# Single-residue changes in a minibinder against an AMIN domain-containing protein

The target is an AMIN domain-containing protein from Betaproteobacteria.

Target sequence: MTIRSAFAFAAALALPLASHAADPVKIEIFLGGQLKQSVTLVGPNASARFTPHEMPDTTLELRLIAPEPVILEMKETAGQGAGSEAIGRIKLVSAGSSVAVADIKGNRFHNPYVLVRKD

Starting binder sequence: QAQFYYTADEVIGNPNLMKAILGFYNHYLKDQEDGEEKLIQWMIENMGLTEEEAREALAAIMRLRAELEAQ

Structure prediction before any mutation:
Amino acid sequence: MTIRSAFAFAAALALPLASHAADPVKIEIFLGGQLKQSVTLVGPNASARFTPHEMPDTTLELRLIAPEPVILEMKETAGQGAGSEAIGRIKLVSAGSSVAVADIKGNRFHNPYVLVRKD
Amino acid sequence: QAQFYYTADEVIGNPNLMKAILGFYNHYLKDQEDGEEKLIQWMIENMGLTEEEAREALAAIMRLRAELEAQ
């Protein structure tokens, strides 16, 4: 196998045929006056989980329920005992769609967040 | 389409929510010529505030920004 043959095969494989199965969904999460996390979800039931550095007892999980329109399930686990878990569904119909989530009116999230869909 | 509707009092009474909104503003809007008006529109559309409520919330968020910058 010569270098020229490898170059020709690499050029042919540059076509993004496999990546057309699902467009990525990119979500930014803001809290504490800053962008804290960017996640990318590809395909149904794709999920990402993180714990903000300044809140080591808090885990956030975003799961892609549906890609069109984008529907996310957001799960916050903070602390222990009753009310440690909060789950909500978030619909983000287009790029730039946003939601502000807070513990107001029976929403059980322990921390407020702003989520932004990038794509 | 907003999923959580708020009043100005609920926003102003929640400093951590105001910090989250400020994070969005600082990232996307603060360097734009009409960034504050765009934040007002964002809060109307995404938090269910009236225009007057959004202007009250904006004023409180900017006071919070000034306090954080002085720290």
């Amino acid at each position: 196998m010569t270098i020229r043959s490898a170059f020709a095969f690499a050029a042919a494989l540059a076509l993004p045929l496999a990546s057309h199965a699902a467009d990525p969904v990119k979500i930014e999460i803001f809290l504490g006056g800053q962008l804290k996390q960017s996640v990318t979800l590809v395909g149904p039931n794709a999920s990402a989980r993180f714990t903000p550095h300044e809140m080591p007892d808090t885990t956030l999980e975003l799961r892609l329920i549906a890609p069109e329109p984008v529907i996310l399930e957001m799960k916050e686990t903070a602390g222990q005992g009753a009310g440690s878990e909060a789950i909500g569904r978030i619909k983000l119909v287009s790029a730039g769609s946003s939601v502000a989530v807070a513990d107001i009116k029976g929403n059980r999230f322990h921390n407020p967040y702003v989520l932004v869909r990038k794509d | 389409q907003a999923q959580f509707y708020y009043t100005a009092d609920e926003v102003i009474g929640n400093p951590n929510l105001m910090k989250a909104i400020l994070g969005f503003y600082n990232h996307y809007l603060k360097d734009q010529e009409d960034g504050e008006e765009k934040l007002i529109q964002w809060m109307i559309e995404n938090m269910g505030l009236t225009e007057e409520e959004a202007r009250e919330a904006l004023a409180a968020i900017m006071r919070l920004r000034a306090e954080l910058e002085a720290q």

However plausible they look, the structures and binding effects reported here are computed, not measured.

## 1. Mutant N16M

Binder Asn16, in helix 2, has no assignable contacts because the starting design cannot be placed reliably on the target. If the binder is given N16M, it is predicted to bind far better. A defined complex emerges, with Met16 against target Pro112, suggesting that a nonpolar side chain provides an anchor that the polar amide cannot. The change is kept.

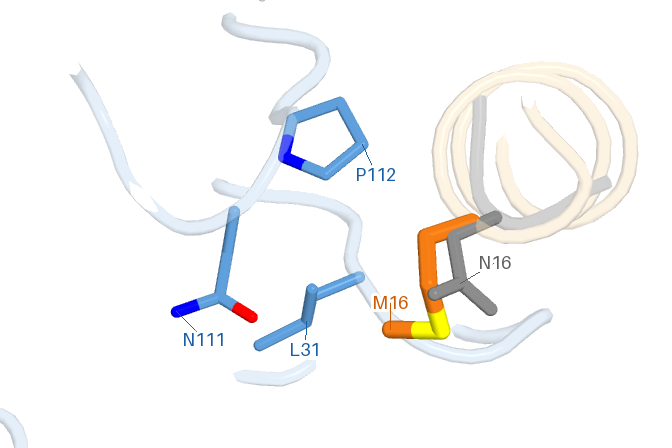
N16M, with the old side chain in gray, the new one in orange, and target Leu31, Asn111 and Pro112 in blue. Only one of the repeated predictions is pictured each time, with dashes for its possible hydrogen bonds; the discussion ignores those that don't recur across predictions.

## 2. Mutant F24H

Binder Phe24, in helix 2, rests on the target's strand residues Phe30, Val114 and Val116. With F24H, predicted binding becomes much weaker than in the best design so far. The mutant has no dependable binding mode, probably because the smaller, more polar histidine is a poor match for this hydrophobic patch.

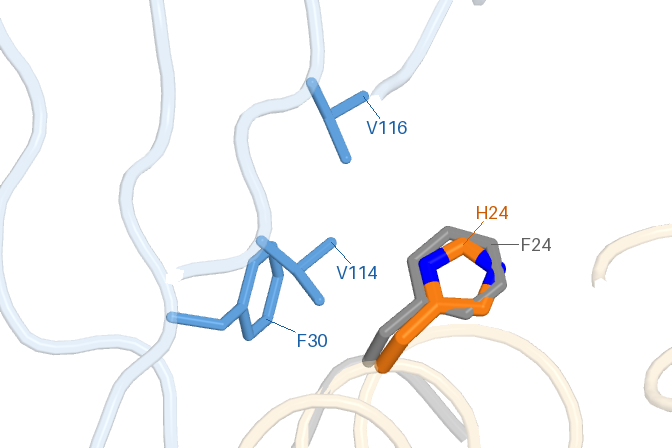
F24H overlaid on the earlier pose, beside target Phe30, Val114 and Val116.

## 3. Mutant G23L

Binder Gly23, in helix 2, only grazes target Phe30, Gly33 and Gln34. The G23L mutant's modelled binding falls far short of the best design so far. No reliable complex is found, and a likely reason is that the helix runs too close to the target here to accommodate leucine.

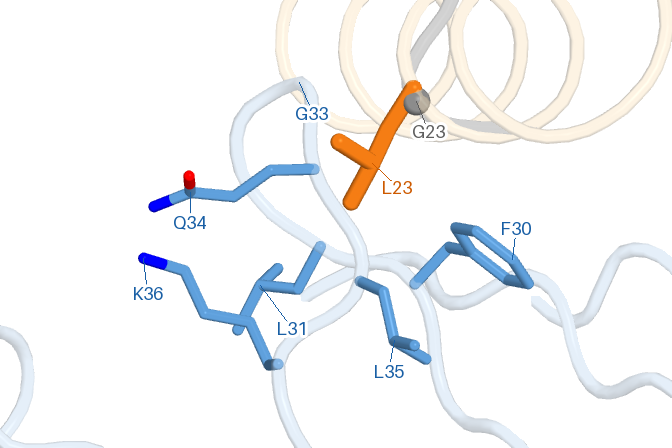
G23L superimposed on the earlier pose, near target Phe30, Gly33 and Gln34.

## 4. Mutant F4S

Phe4, in the binder's N-terminal loop, lies against target Val99 and Ile104. Given F4S, the binder is expected to bind much less well. Its placement becomes uncertain, presumably because a small, polar serine cannot cover these aliphatic side chains as the phenyl ring does.

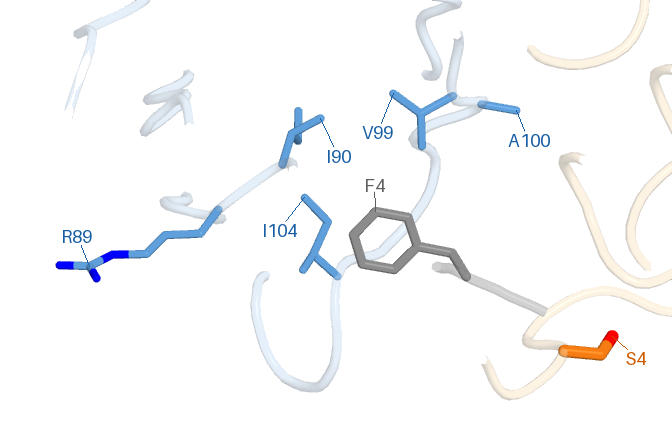
F4S laid over the earlier pose, with target Ile90, Val99 and Ile104.

## 5. Mutant Q3F

In the same loop, binder Gln3 leans on target Lys91 and hydrogen-bonds to its backbone. When it comes to Q3F, computed binding drops sharply. The binder no longer has a clear position, which may reflect the phenylalanine side chain's inability to make that hydrogen bond.

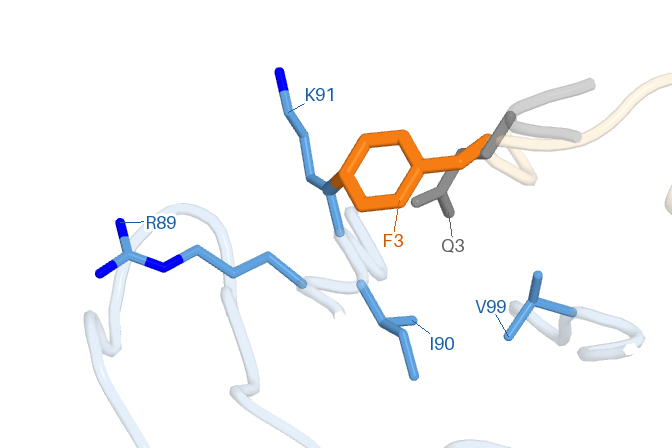
Q3F beside target Arg89, Ile90, Lys91 and Val99.

## 6. Mutant H27M

Binder His27, in helix 2, contacts target Phe30. The H27M mutant's predicted binding trails the best design so far by a wide margin. No trustworthy pose remains, suggesting that a flexible methionine cannot stand in for a flat ring against Phe30.

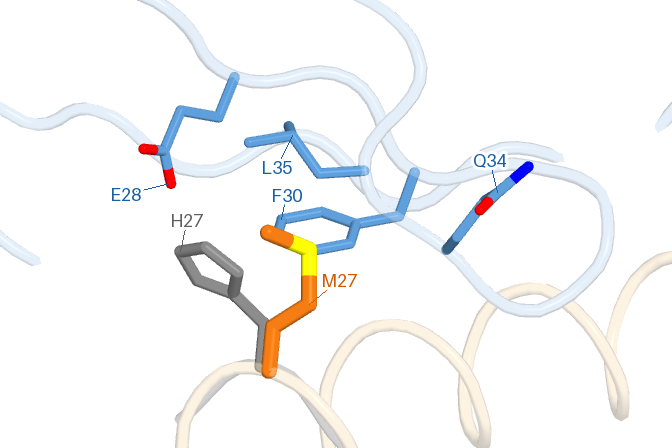
H27M overlaid on the earlier pose, near target Glu28, Phe30 and Leu35.

## 7. Mutant A20G

Binder Ala20, in helix 2, sits against target Tyr113. If the binder carries A20G, it is predicted to bind far worse. The complex is no longer well defined. Glycine removes the methyl group and tends to loosen helices, and either effect could be responsible.

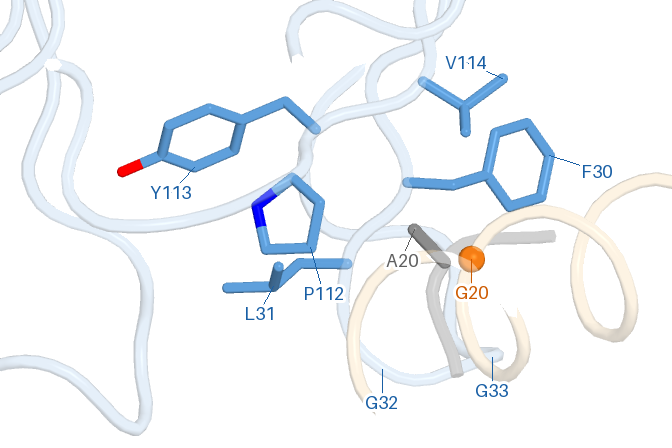
A20G with target Phe30, Gly32, Tyr113 and Val114.

## 8. Mutant K19Y

Binder Lys19, in helix 2, touches target Gly32 and shares a backbone hydrogen bond with target Gly33. With K19Y, modelled binding becomes far weaker. The mutant cannot be placed with confidence, perhaps because a bulky, rigid ring fits beside this glycine turn less easily than a flexible, charged chain.

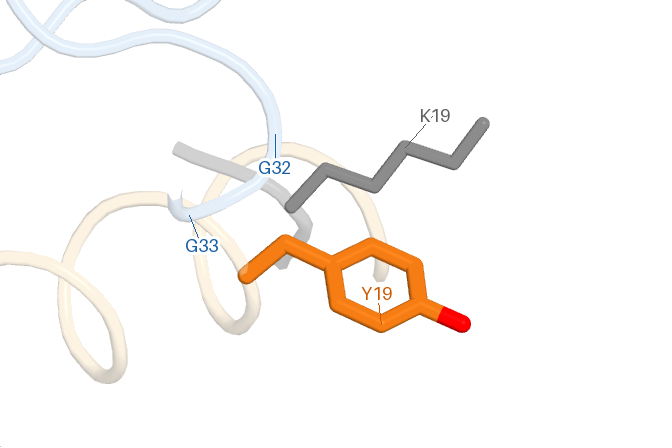
K19Y next to target Gly32 and Gly33.

## 9. Mutant M16E

The binder's Met16, in helix 2, lies on target Pro112. The M16E mutant greatly underperforms the best design so far in predicted binding. As with the original asparagine, no convincing complex forms, supporting the inference that the proline ring needs a nonpolar partner.

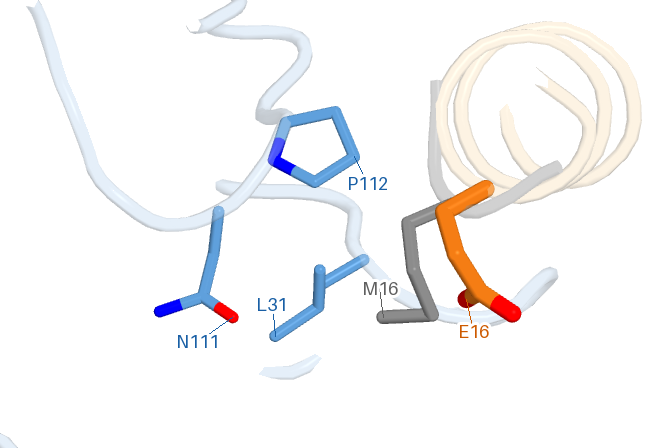
M16E beside target Leu31, Asn111 and Pro112.

## 10. Mutant N14F

Binder Asn14, in the loop before helix 2, makes only glancing contact with target Ala102 and Pro112. Given N14F, the binder is expected to bind much more weakly. Its position on the target becomes unclear. Such light contacts do not explain the loss, though asparagine may help shape the start of the helix.

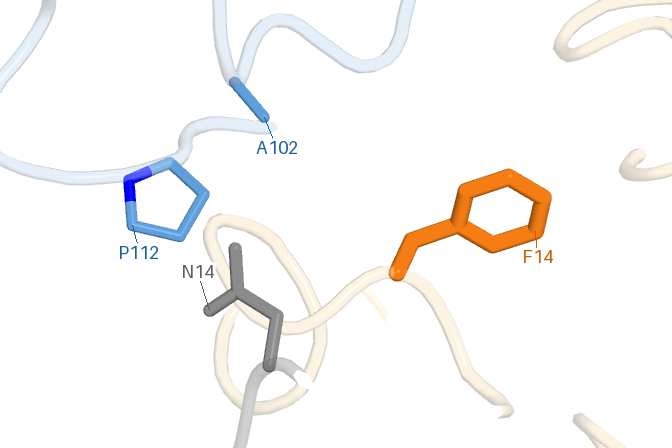
N14F superimposed on the earlier pose, with target Ala102 and Pro112.

## 11. Mutant E10D

Binder Glu10, in helix 1, has no persistent contact with the target. With E10D, predicted binding improves. Asp10 rests against target Ile104, although an acid beside a hydrophobic residue is not an obvious source of the gain. The shorter side chain may simply fit the edge of the interface better. The change is carried forward with N16M.

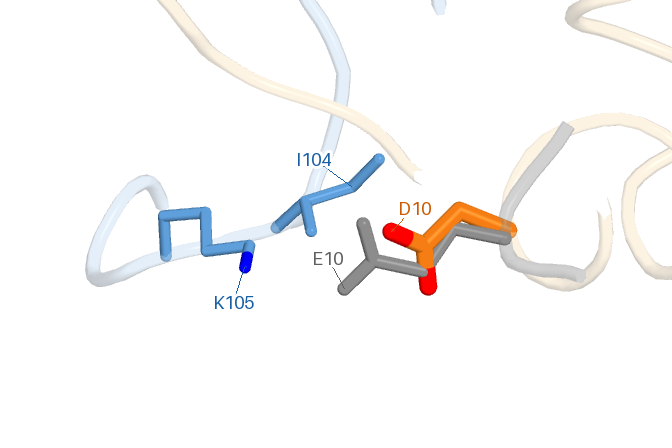
E10D near target Ile104 and Lys105.

## 12. Mutant Y6W

Tyr6, in the binder's N-terminal loop, contacts target Ala100, Ala102 and Ile104 and hydrogen-bonds to the backbone of the alanines. The Y6W mutant's computed binding is far below that of the best design so far. No dependable pose is found. Tryptophan is larger and lacks the hydroxyl, so it probably cannot reproduce tyrosine's combination of fit and hydrogen bonding.

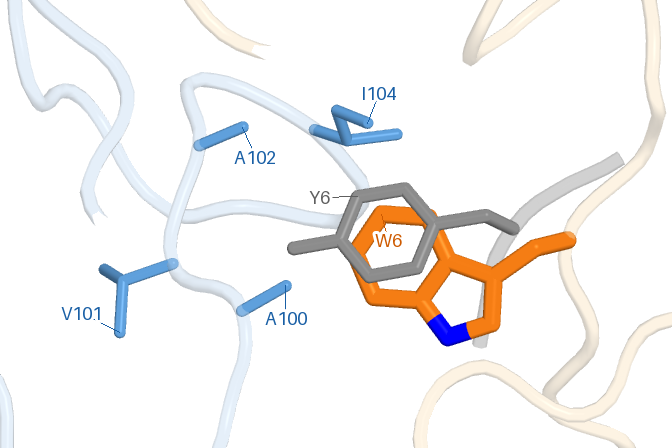
Y6W laid over the earlier pose, beside target Ala100, Ala102 and Ile104.

## 13. Mutant H27Y

His27, in the binder's helix 2, meets target Phe30. If the binder is given H27Y, it is predicted to bind about as well as before. Tyr27 keeps the Phe30 contact and reaches target Leu35, while binder Tyr28 picks up target Val116. Taken with the methionine result, this suggests that an aromatic ring matters here and that the extra contacts add little. His27 stays.

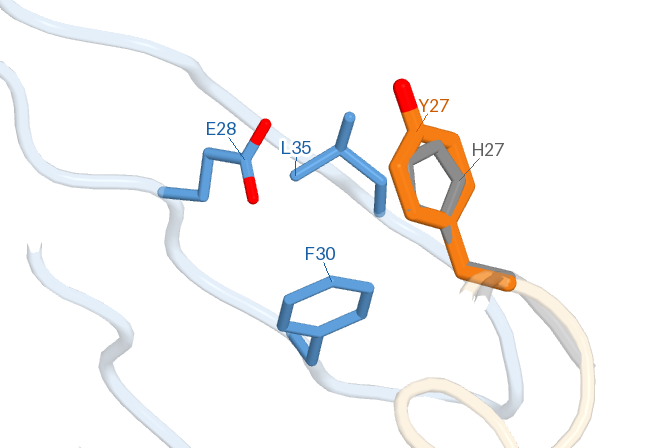
H27Y with target Glu28, Phe30 and Leu35.

## 14. Mutant N46S

Binder Asn46, in helix 3, lies against target Ser98. When it comes to N46S, modelled binding falls steeply. Ser46 scarcely reaches Ser98, and a contact gained between binder Tyr28 and target Val116 does not compensate. The shorter side chain may leave helix 3 less well supported, but the contacts hardly account for so large a drop.

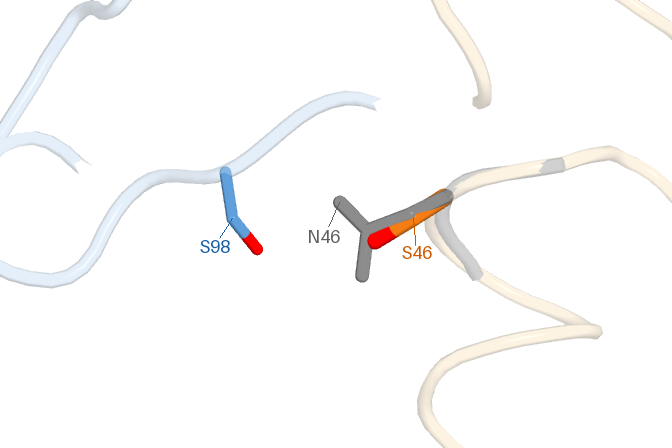
N46S next to target Ser98.

## 15. Mutant A20T

In the best design so far, Ala20 of helix 2 touches target Tyr113 and Val114. The A20T mutant outperforms that design in predicted binding. Thr20 keeps those contacts, adds target Phe30 and Leu31, and hydrogen-bonds to the backbone of target Gly32 through its own backbone and side chain. Binder Lys19 loses its backbone bond to target Gly33. Threonine seems to fill space that alanine and glycine leave open while offering the turn a hydroxyl. The change joins N16M and E10D.

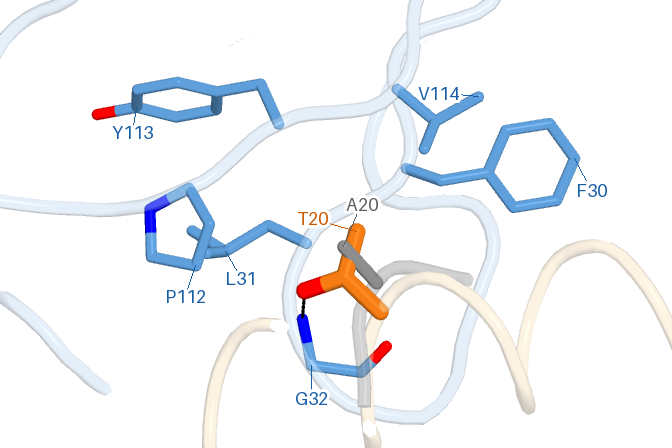
A20T among target Phe30, Leu31, Gly32, Tyr113 and Val114.

## 16. Mutant K19R

Binder Lys19, in helix 2, now contacts only target Gly32. Given K19R, the binder is expected to bind much as it did. Arg19 makes the same contact, so a long, flexible, positive side chain appears to be tolerated where tyrosine, in an earlier design, is not. Lys19 is retained.

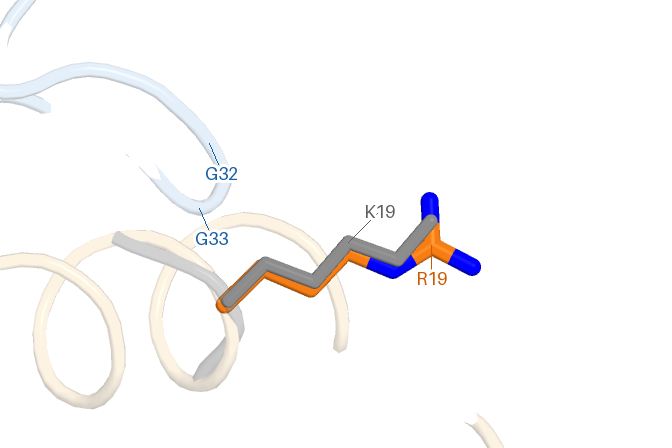
K19R beside target Gly32 and Gly33.

## 17. Mutant L17F

Binder Leu17, in helix 2, sits against target Ala102 and Pro112. With L17F, computed binding gets stronger. Phe17 holds those contacts and extends to target Ala100, while binder Met16 gains target Leu31. The broader ring probably covers the surface over these small alanines more fully. The change is kept.

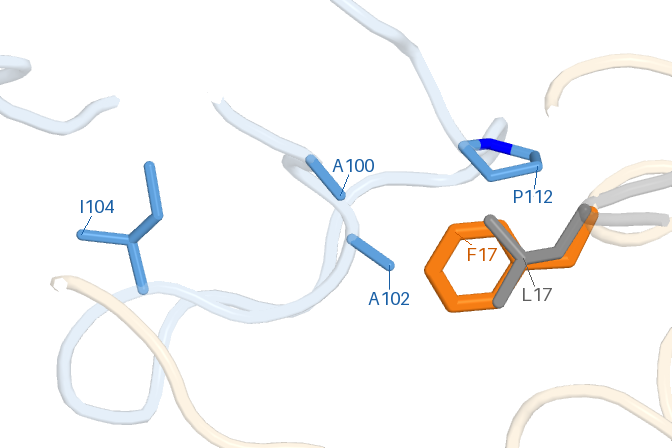
L17F with target Ala100, Ala102, Ile104 and Pro112.

## The final design and what the target favors

The best design overall combines E10D, N16M, L17F and A20T. It is predicted to bind far better than the starting design, and its interface is modelled with confidence.

Final binder sequence: QAQFYYTADDVIGNPMFMKTILGFYNHYLKDQEDGEEKLIQWMIENMGLTEEEAREALAAIMRLRAELEAQ

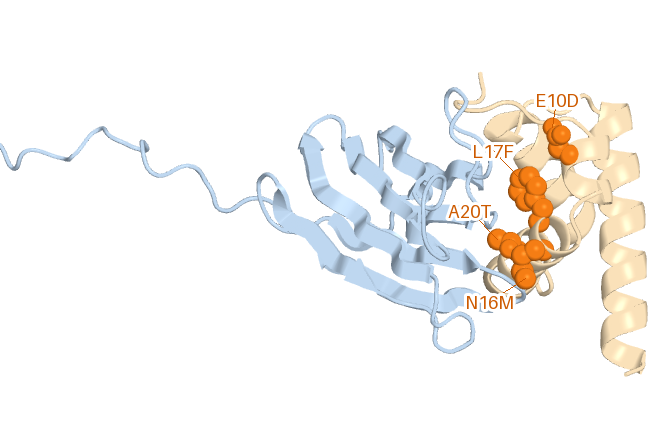
The whole final complex, with the target in pale blue, the binder in pale orange and the side chains that differ from the start as orange spheres.

The predictions favor a binder whose helix 2 presents a largely nonpolar face to the target's strands and adjoining loops. This means methionine at binder position 16 against target Leu31 and Pro112, and phenylalanine at 17 over target Ala100 and Ala102. It also means phenylalanine at 24 on target Phe30, Val114 and Val116, with histidine or tyrosine at 27 beside Phe30. Near the target's glycine turn, the preferred residues are threonine at 20, lysine or arginine at 19, and glycine at 23.

Outside that helix, the predictions favor binder Gln3 and Tyr6 for hydrogen bonds to the target backbone, and Phe4 to cover target Ile90, Val99 and Ile104. Binder Asp10 and Asn46 are also preferred, although neither is among the final design's steady contacts. Binder Tyr28 hydrogen-bonds to target Glu28 and Lys118, binder Trp42 to target Ser98, and binder Met47 touches target Ala100, but no mutant tests these positions.

The changes predicted to be costly are polar residues at binder positions 4, 16 and 24, bulky hydrophobic replacements at 3, 6, 14, 19 and 23, loss of the ring at 27, and trimming of the side chain at 20 or 46.